User: The target is a YdhG-like domain-containing protein, and the site mixes tyrosines and a methionine with lysines and histidines. How can a nanobody cover the greasy parts while satisfying the polar groups beside them?

Target sequence: MTVVDDYISEFPEQTQSIMQQMRTIIHQEAPGVKEKISYGMPTFFTNGNLVHFAGYKKHIGFYPAPSAISQFEDQLKEYKYAKGSVQFPLNQPIPYDLIRKMVQFRVKESDL

Starting nanobody: EVQLVESGGGLVQAGGSLRLSCVASGITIEDRLMAWYRQPPGNERDWVATIVDGGTFYADSVKGRFTVSRDNAKNTLYLQMNSLEPEDTATYYCWDMDDRIWGQGTLVTVSS

Expert: The starting design surrounds target Tyr39 with its Leu33, Tyr37, Trp47, Thr50, Trp95 and Met97, while its Asp53 and Asp99 pair with target Lys80 and Lys83. Numbering is sequential along each chain, with no antibody scheme. Every structure and outcome here is a computed view of the interface rather than a laboratory measurement.

User: What happens with tyrosine in place of Met97, in the binder's CDR3?

Expert: Predicted affinity stays about level. Methionine lies against target Tyr39 and Tyr63. Tyrosine keeps both, adds His52, Ala65 and Gly84, and hydrogen-bonds to the target backbone. However, binder Tyr37 loses its contact with Tyr39 and Trp95 its hydrogen bond there, which may cancel the gain. The start remains the running best.

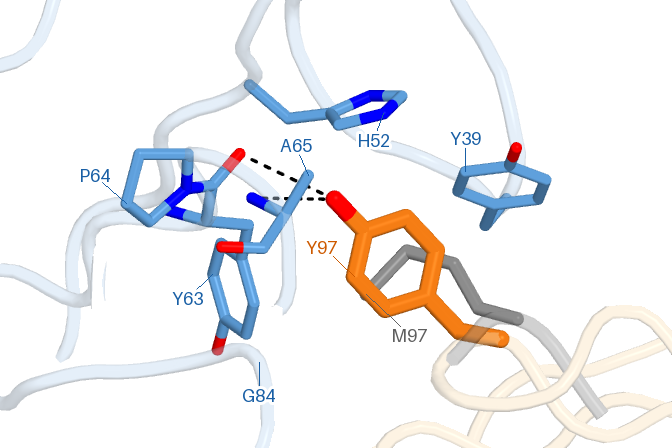
Tyrosine (orange) in place of Met97 (gray), with target residues in blue, including Tyr39, His52 and Tyr63. Only one of the repeated predictions is pictured each time, with dashes for its possible hydrogen bonds; the description keeps to bonds found in a majority of the models.

User: And tyrosine in place of Asp99, also in CDR3?

Expert: Predicted affinity decreases sharply. Aspartate forms a salt bridge with target Lys83, which a neutral ring cannot reproduce, and this mutant has no reliable placement on the target.

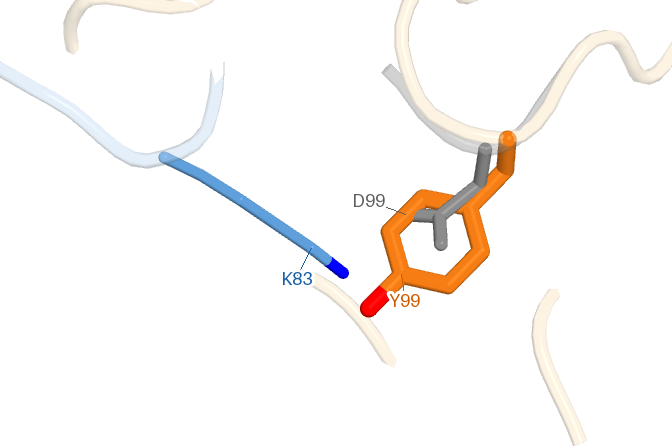
Tyrosine in place of Asp99, overlaid on the earlier pose beside target Lys83.

User: What about tryptophan in place of Ala35, in CDR1?

Expert: That is expected to hurt badly. Alanine makes no steady target contact, yet with tryptophan the complex becomes uncertain. There may be no room for so large a ring.

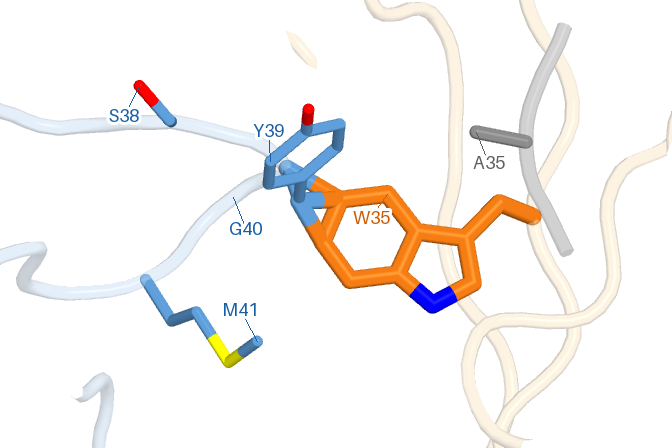
Tryptophan in place of Ala35, near target Tyr39, Gly40 and Met41.

User: In CDR2, how does isoleucine in place of Phe57 fare?

Expert: It is predicted to be harmless, with no gain worth keeping. Phenylalanine rests against target Met41 and Tyr56, whereas isoleucine meets Gly40. Binder Leu33 and Val52 pick up target Tyr63, perhaps compensating.

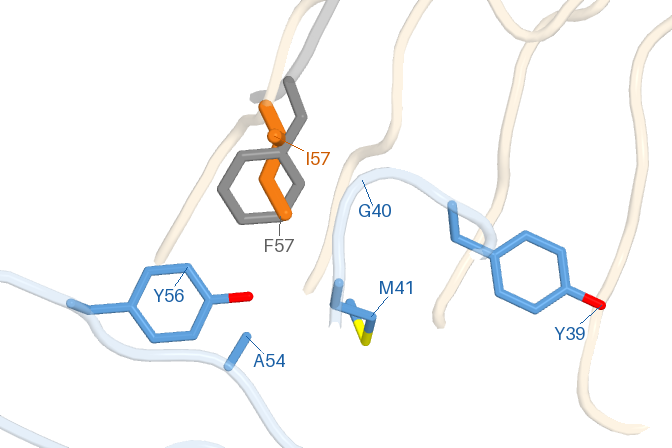
Isoleucine in place of Phe57, with target Gly40, Met41 and Tyr56.

User: Suppose serine in place of Glu30, in CDR1, comes with isoleucine in place of Val52, in CDR2?

Expert: Together they greatly decrease predicted affinity. Neither residue at position 30 steadily touches the target. Isoleucine keeps valine's contact with target Tyr56 and adds Tyr63, while binder Phe57 loses target Met41. These modest changes do not explain the drop, and neither mutation can be singled out.

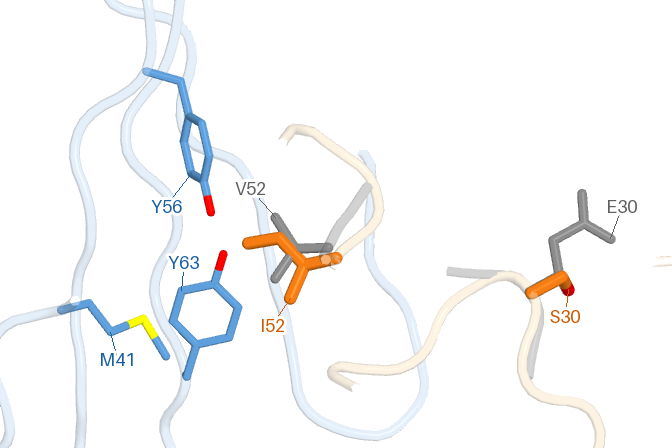
Isoleucine in place of Val52 and serine in place of Glu30, with target Met41, Tyr56 and Tyr63.

User: What does glycine in place of Asp99 do?

Expert: It is predicted to be very harmful. The carboxylate facing target Lys83 disappears, and no dependable binding arrangement emerges. Glycine may also loosen the loop.

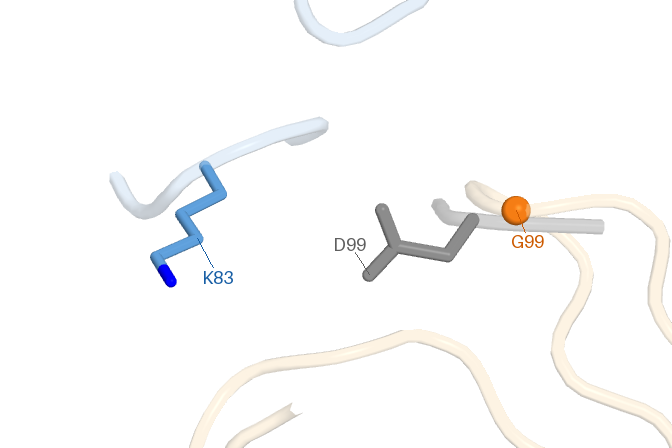
Glycine in place of Asp99, with target Lys83.

User: And asparagine in place of Asp99?

Expert: Again, predicted affinity decreases steeply. The salt bridge gives way to a glancing contact with target Lys83, and the binder shifts, losing links from its Leu33, Asp53 and Phe57 to target Tyr39, Gln87 and Met41, respectively. Asparagine has nearly aspartate's shape, so the missing charge is the likely problem, as with tyrosine and glycine.

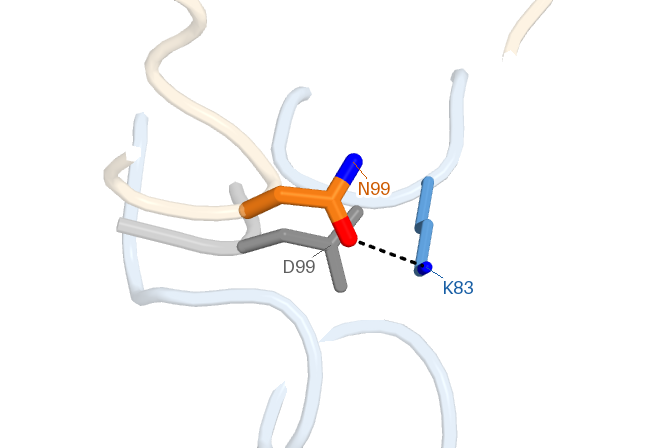
Asparagine in place of Asp99, with target Lys83.

User: How about phenylalanine in place of Leu33, in CDR1?

Expert: Predicted affinity increases, and this mutant becomes the running best. Phenylalanine keeps leucine's contacts with target Tyr39 and Met41 and also reaches Tyr63. Binder Ala35 now meets Tyr39, and binder Val52 trades target Tyr56 for Tyr63. A broad, flat ring plausibly fills this aromatic patch better than a branched chain.

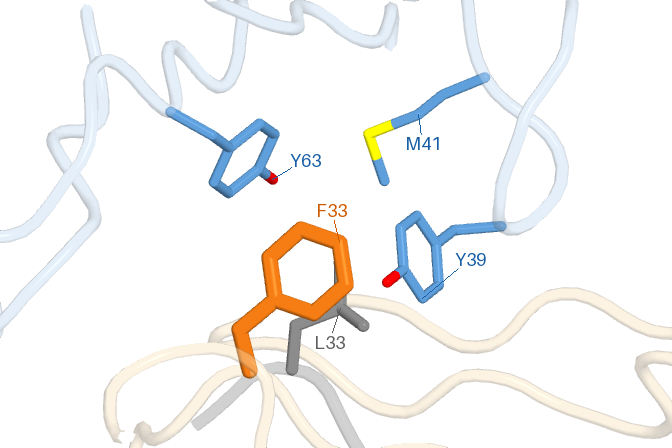
Phenylalanine in place of Leu33, with target Tyr39, Met41 and Tyr63.

User: With Phe33 kept, what about lysine in place of Gly55, in CDR2?

Expert: This mutation is expected to hurt. Lysine lies along target Tyr56, which glycine only grazes, but binder Phe57 loses target Gly40, and binder Asp53 gives up its salt bridge to Lys80 while engaging target Tyr63. Added positive charge may be unwelcome at a lysine-rich site.

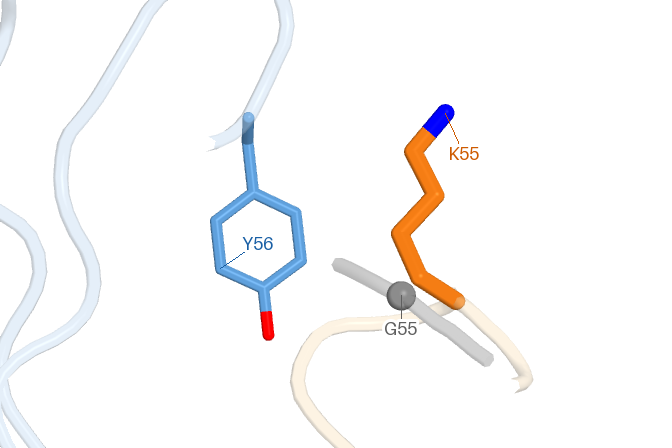
Lysine in place of Gly55, beside target Tyr56.

User: And alanine in place of Val52?

Expert: There is a large decrease in predicted affinity. Valine sits against target Tyr63, while alanine scarcely reaches it. Binder Ala35 and Phe57 lose target Tyr39 and Met41, and the bridge to target Lys80 breaks, suggesting that valine's bulk helps seat its neighbours.

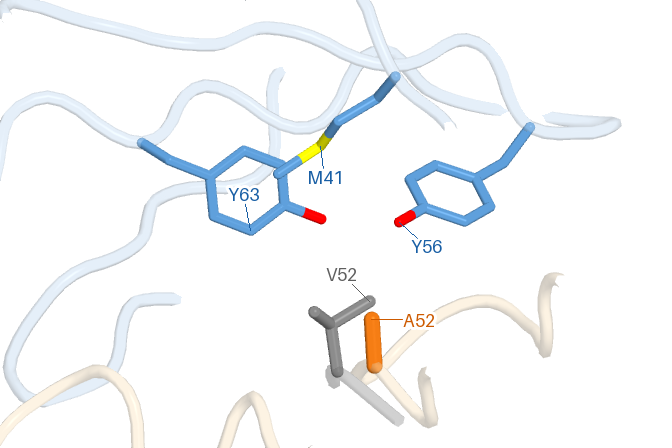
Alanine in place of Val52, with target Met41, Tyr56 and Tyr63.

User: What of tyrosine in place of Ala35 plus glutamate in place of Asp53?

Expert: The pair is predicted to be severely harmful, leaving the binder's position unresolved. In the running best, Ala35 touches target Tyr39, and Asp53 in CDR2 bonds to target Lys80 and Gln87. Crowding at 35 would fit the tryptophan result, but glutamate's extra length could also matter.

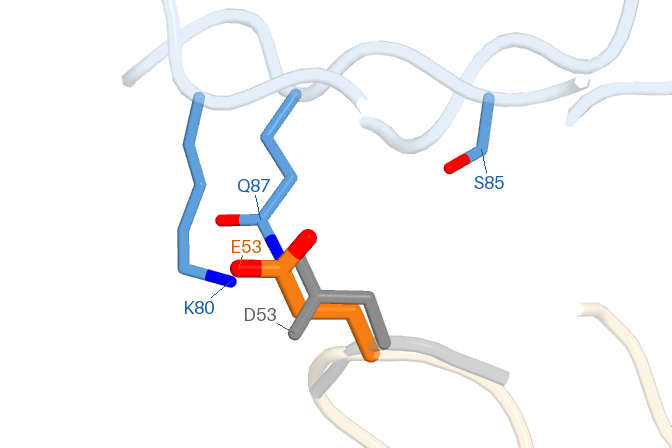
Glutamate in place of Asp53, overlaid on the earlier pose with target Lys80, Ser85 and Gln87.

User: And tryptophan in place of Arg32, in CDR1, with asparagine in place of Asp99?

Expert: Predicted affinity decreases greatly. Tryptophan removes a positive charge near target Lys83 and contacts target Ala65, Pro66 and Gly84, but the salt bridges to both Lys83 and Lys80 are gone. Asn99 is already unfavorable alone in the starting design, so tryptophan's own effect is unclear.

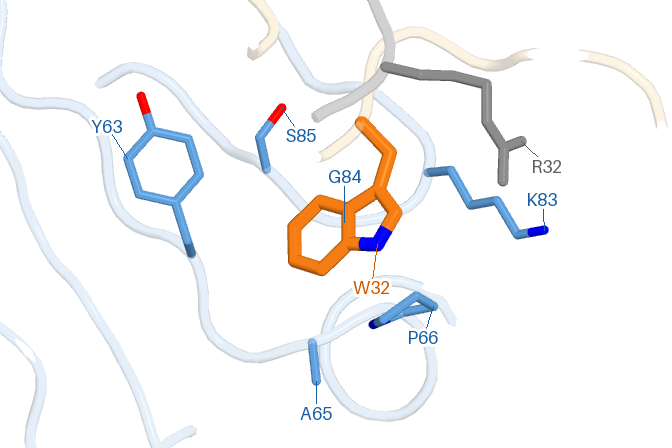
Tryptophan in place of Arg32, with target Ala65, Pro66, Lys83 and Gly84.

User: How does phenylalanine in place of Ala35 do with tyrosine in place of Gly54?

Expert: They are expected to hurt a great deal, and no trustworthy complex results. Ala35 lies against target Tyr39, while Gly54 in CDR2 skims target Tyr56, His59 and Gln87. Either new ring could crowd the interface.

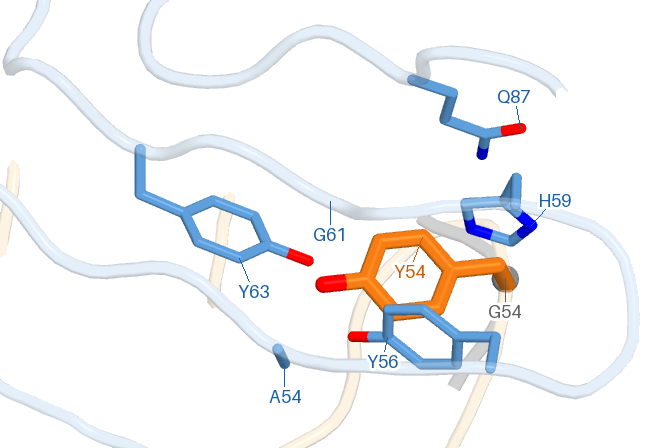
Tyrosine in place of Gly54, overlaid on the earlier pose near target Tyr56, His59 and Gln87.

User: What about asparagine in place of Ala35 with aspartate in place of Val52?

Expert: Predicted affinity decreases heavily, with no clear binding geometry. The original nonpolar side chains meet target Tyr39 and Tyr63. Burying polar groups against those rings probably costs favorable interactions with water, though the two effects cannot be separated.

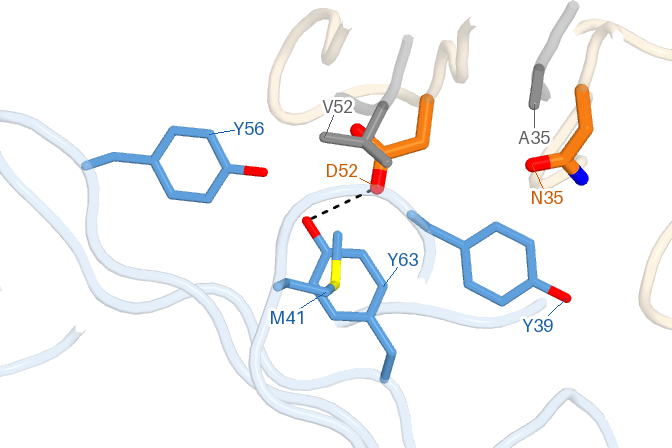
Aspartate in place of Val52 and asparagine in place of Ala35, near target Tyr39 and Tyr63.

User: And isoleucine in place of Asp53 with alanine in place of Asp98?

Expert: That combination is predicted to be very harmful. Asp53's polar links to target Lys80 and Gln87 are impossible for isoleucine, and alanine removes the CDR3 acid lying against target Pro66 and Lys83. Either loss might explain why the mutant cannot be placed reliably.

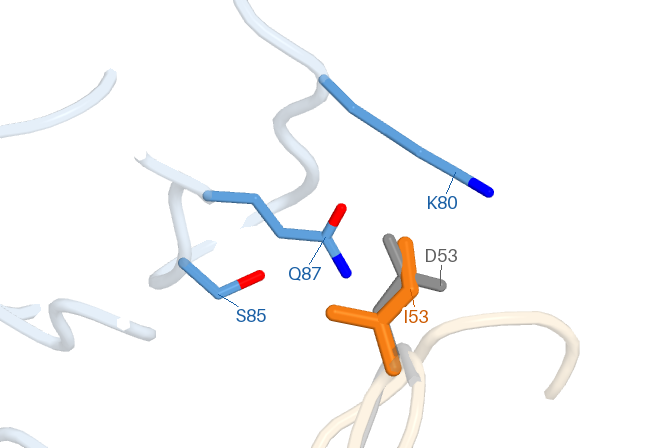
Isoleucine in place of Asp53, with target Lys80, Ser85 and Gln87.

User: What follows from proline in place of Thr50, in CDR2, and lysine in place of Asp98?

Expert: A steep decrease in predicted affinity, with the pose left in doubt. Threonine touches target Tyr39 and hydrogen-bonds to its backbone. Proline cannot donate such a bond, while lysine brings like charge toward target Lys83. Either or both could be responsible.

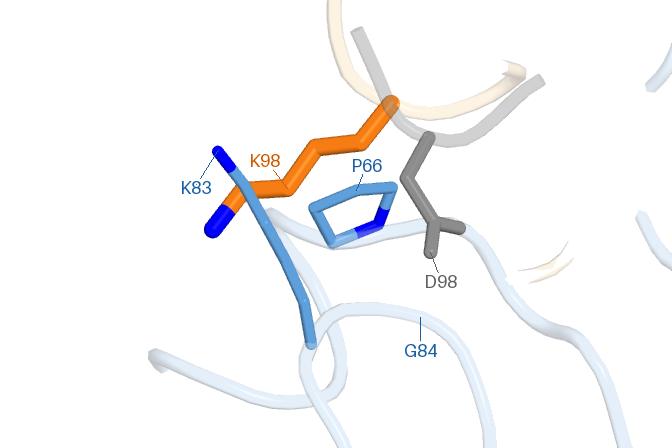
Lysine in place of Asp98, overlaid on the earlier pose with target Pro66, Lys83 and Gly84.

User: How about aspartate in place of Gly55 with tyrosine in place of Met97?

Expert: These are expected to help, and both join Phe33 in the running best. Aspartate makes fuller contact with target Tyr56. Tyrosine keeps methionine's contact with target Tyr39, leans on His52, and hydrogen-bonds to Asn49 and His52, a setting that seems to suit a ring with a polar tip. Binder Asp53 exchanges its Lys80 bridge for a hydrogen bond to target Ser85. Tyr97 alone is neutral in the starting design, but that background lacks Phe33, so credit cannot be assigned.

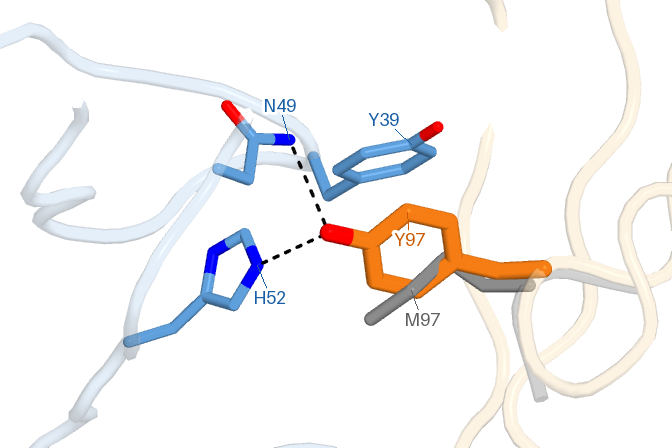
Tyrosine in place of Met97, with target Tyr39, Asn49 and His52.

User: From there, what does asparagine in place of Arg32 do?

Expert: It is predicted to be helpful and is carried forward. Arginine holds a positive charge close to target Lys83, whereas neutral asparagine only brushes it, so relief of repulsion is the likely benefit. Binder Asp53 also returns from target Ser85 to its bridge with Lys80.

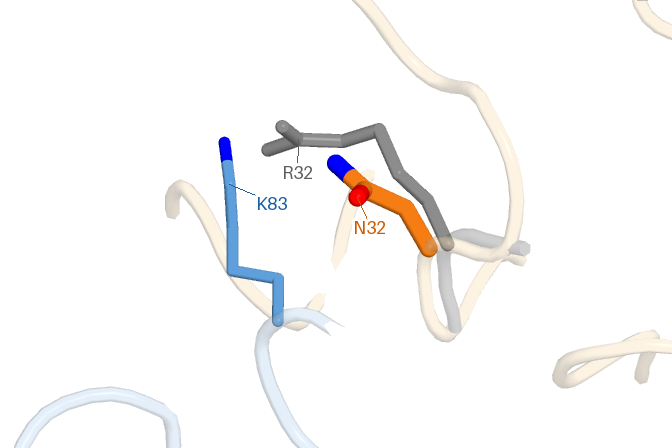
Asparagine in place of Arg32, beside target Lys83.

User: And tyrosine in place of Thr28, in CDR1?

Expert: Predicted affinity is essentially unchanged, so the running best stands. Threonine hardly reaches target Lys83, and tyrosine finds no lasting partner, consistent with a position at the interface's edge.

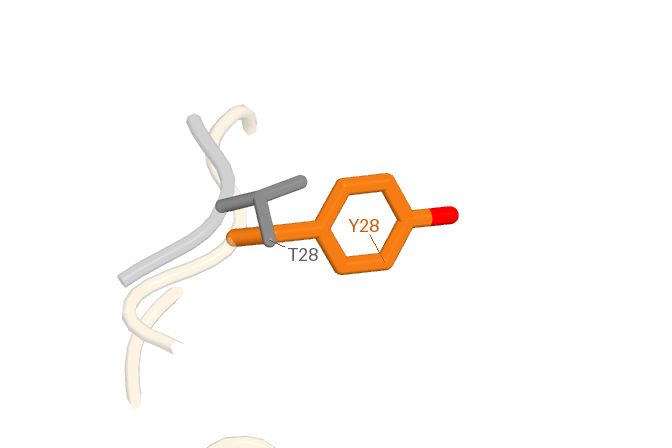
Tyrosine in place of Thr28, with no target residue near enough to draw.

User: Which design is best overall, and what does this target want?

Expert: The best carries Asn32, Phe33, Asp55 and Tyr97, with a confidently modelled interface and much higher predicted affinity than the start.

Its sequence: EVQLVESGGGLVQAGGSLRLSCVASGITIEDNFMAWYRQPPGNERDWVATIVDGDTFYADSVKGRFTVSRDNAKNTLYLQMNSLEPEDTATYYCWDYDDRIWGQGTLVTVSS

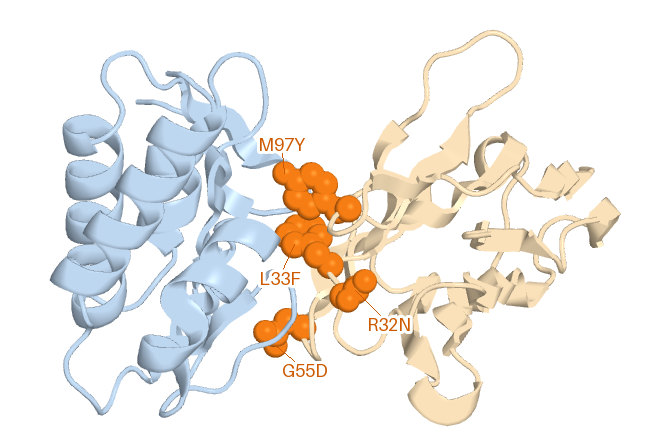
The whole final complex, with the target pale blue, the binder pale orange and side chains that differ from the start as orange spheres.

The predictions favor a largely aromatic enclosure for target Tyr39, built from binder Phe33, Tyr37, Trp47, Trp95 and Tyr97, with Thr50 bonding to its backbone and a small alanine at 35. Binder Val52 supplies compact nonpolar contact with target Tyr63. Binder Phe57 covers target Met41 and Tyr56, although isoleucine is tolerated in the starting design.

Around that core, they favor polar partners: binder Asp99 and Asp98 at target Lys83, Asp53 at Lys80 and Gln87, and Tyr97 at Asn49 and His52. In the final model, binder Asp55 also hydrogen-bonds to target Tyr56 and His59. The evidence for needing a negative charge is clearest at 99. The predictions argue against removing that charge, putting bulky rings at 35, shrinking Val52, or having positive side chains at 32 or 55.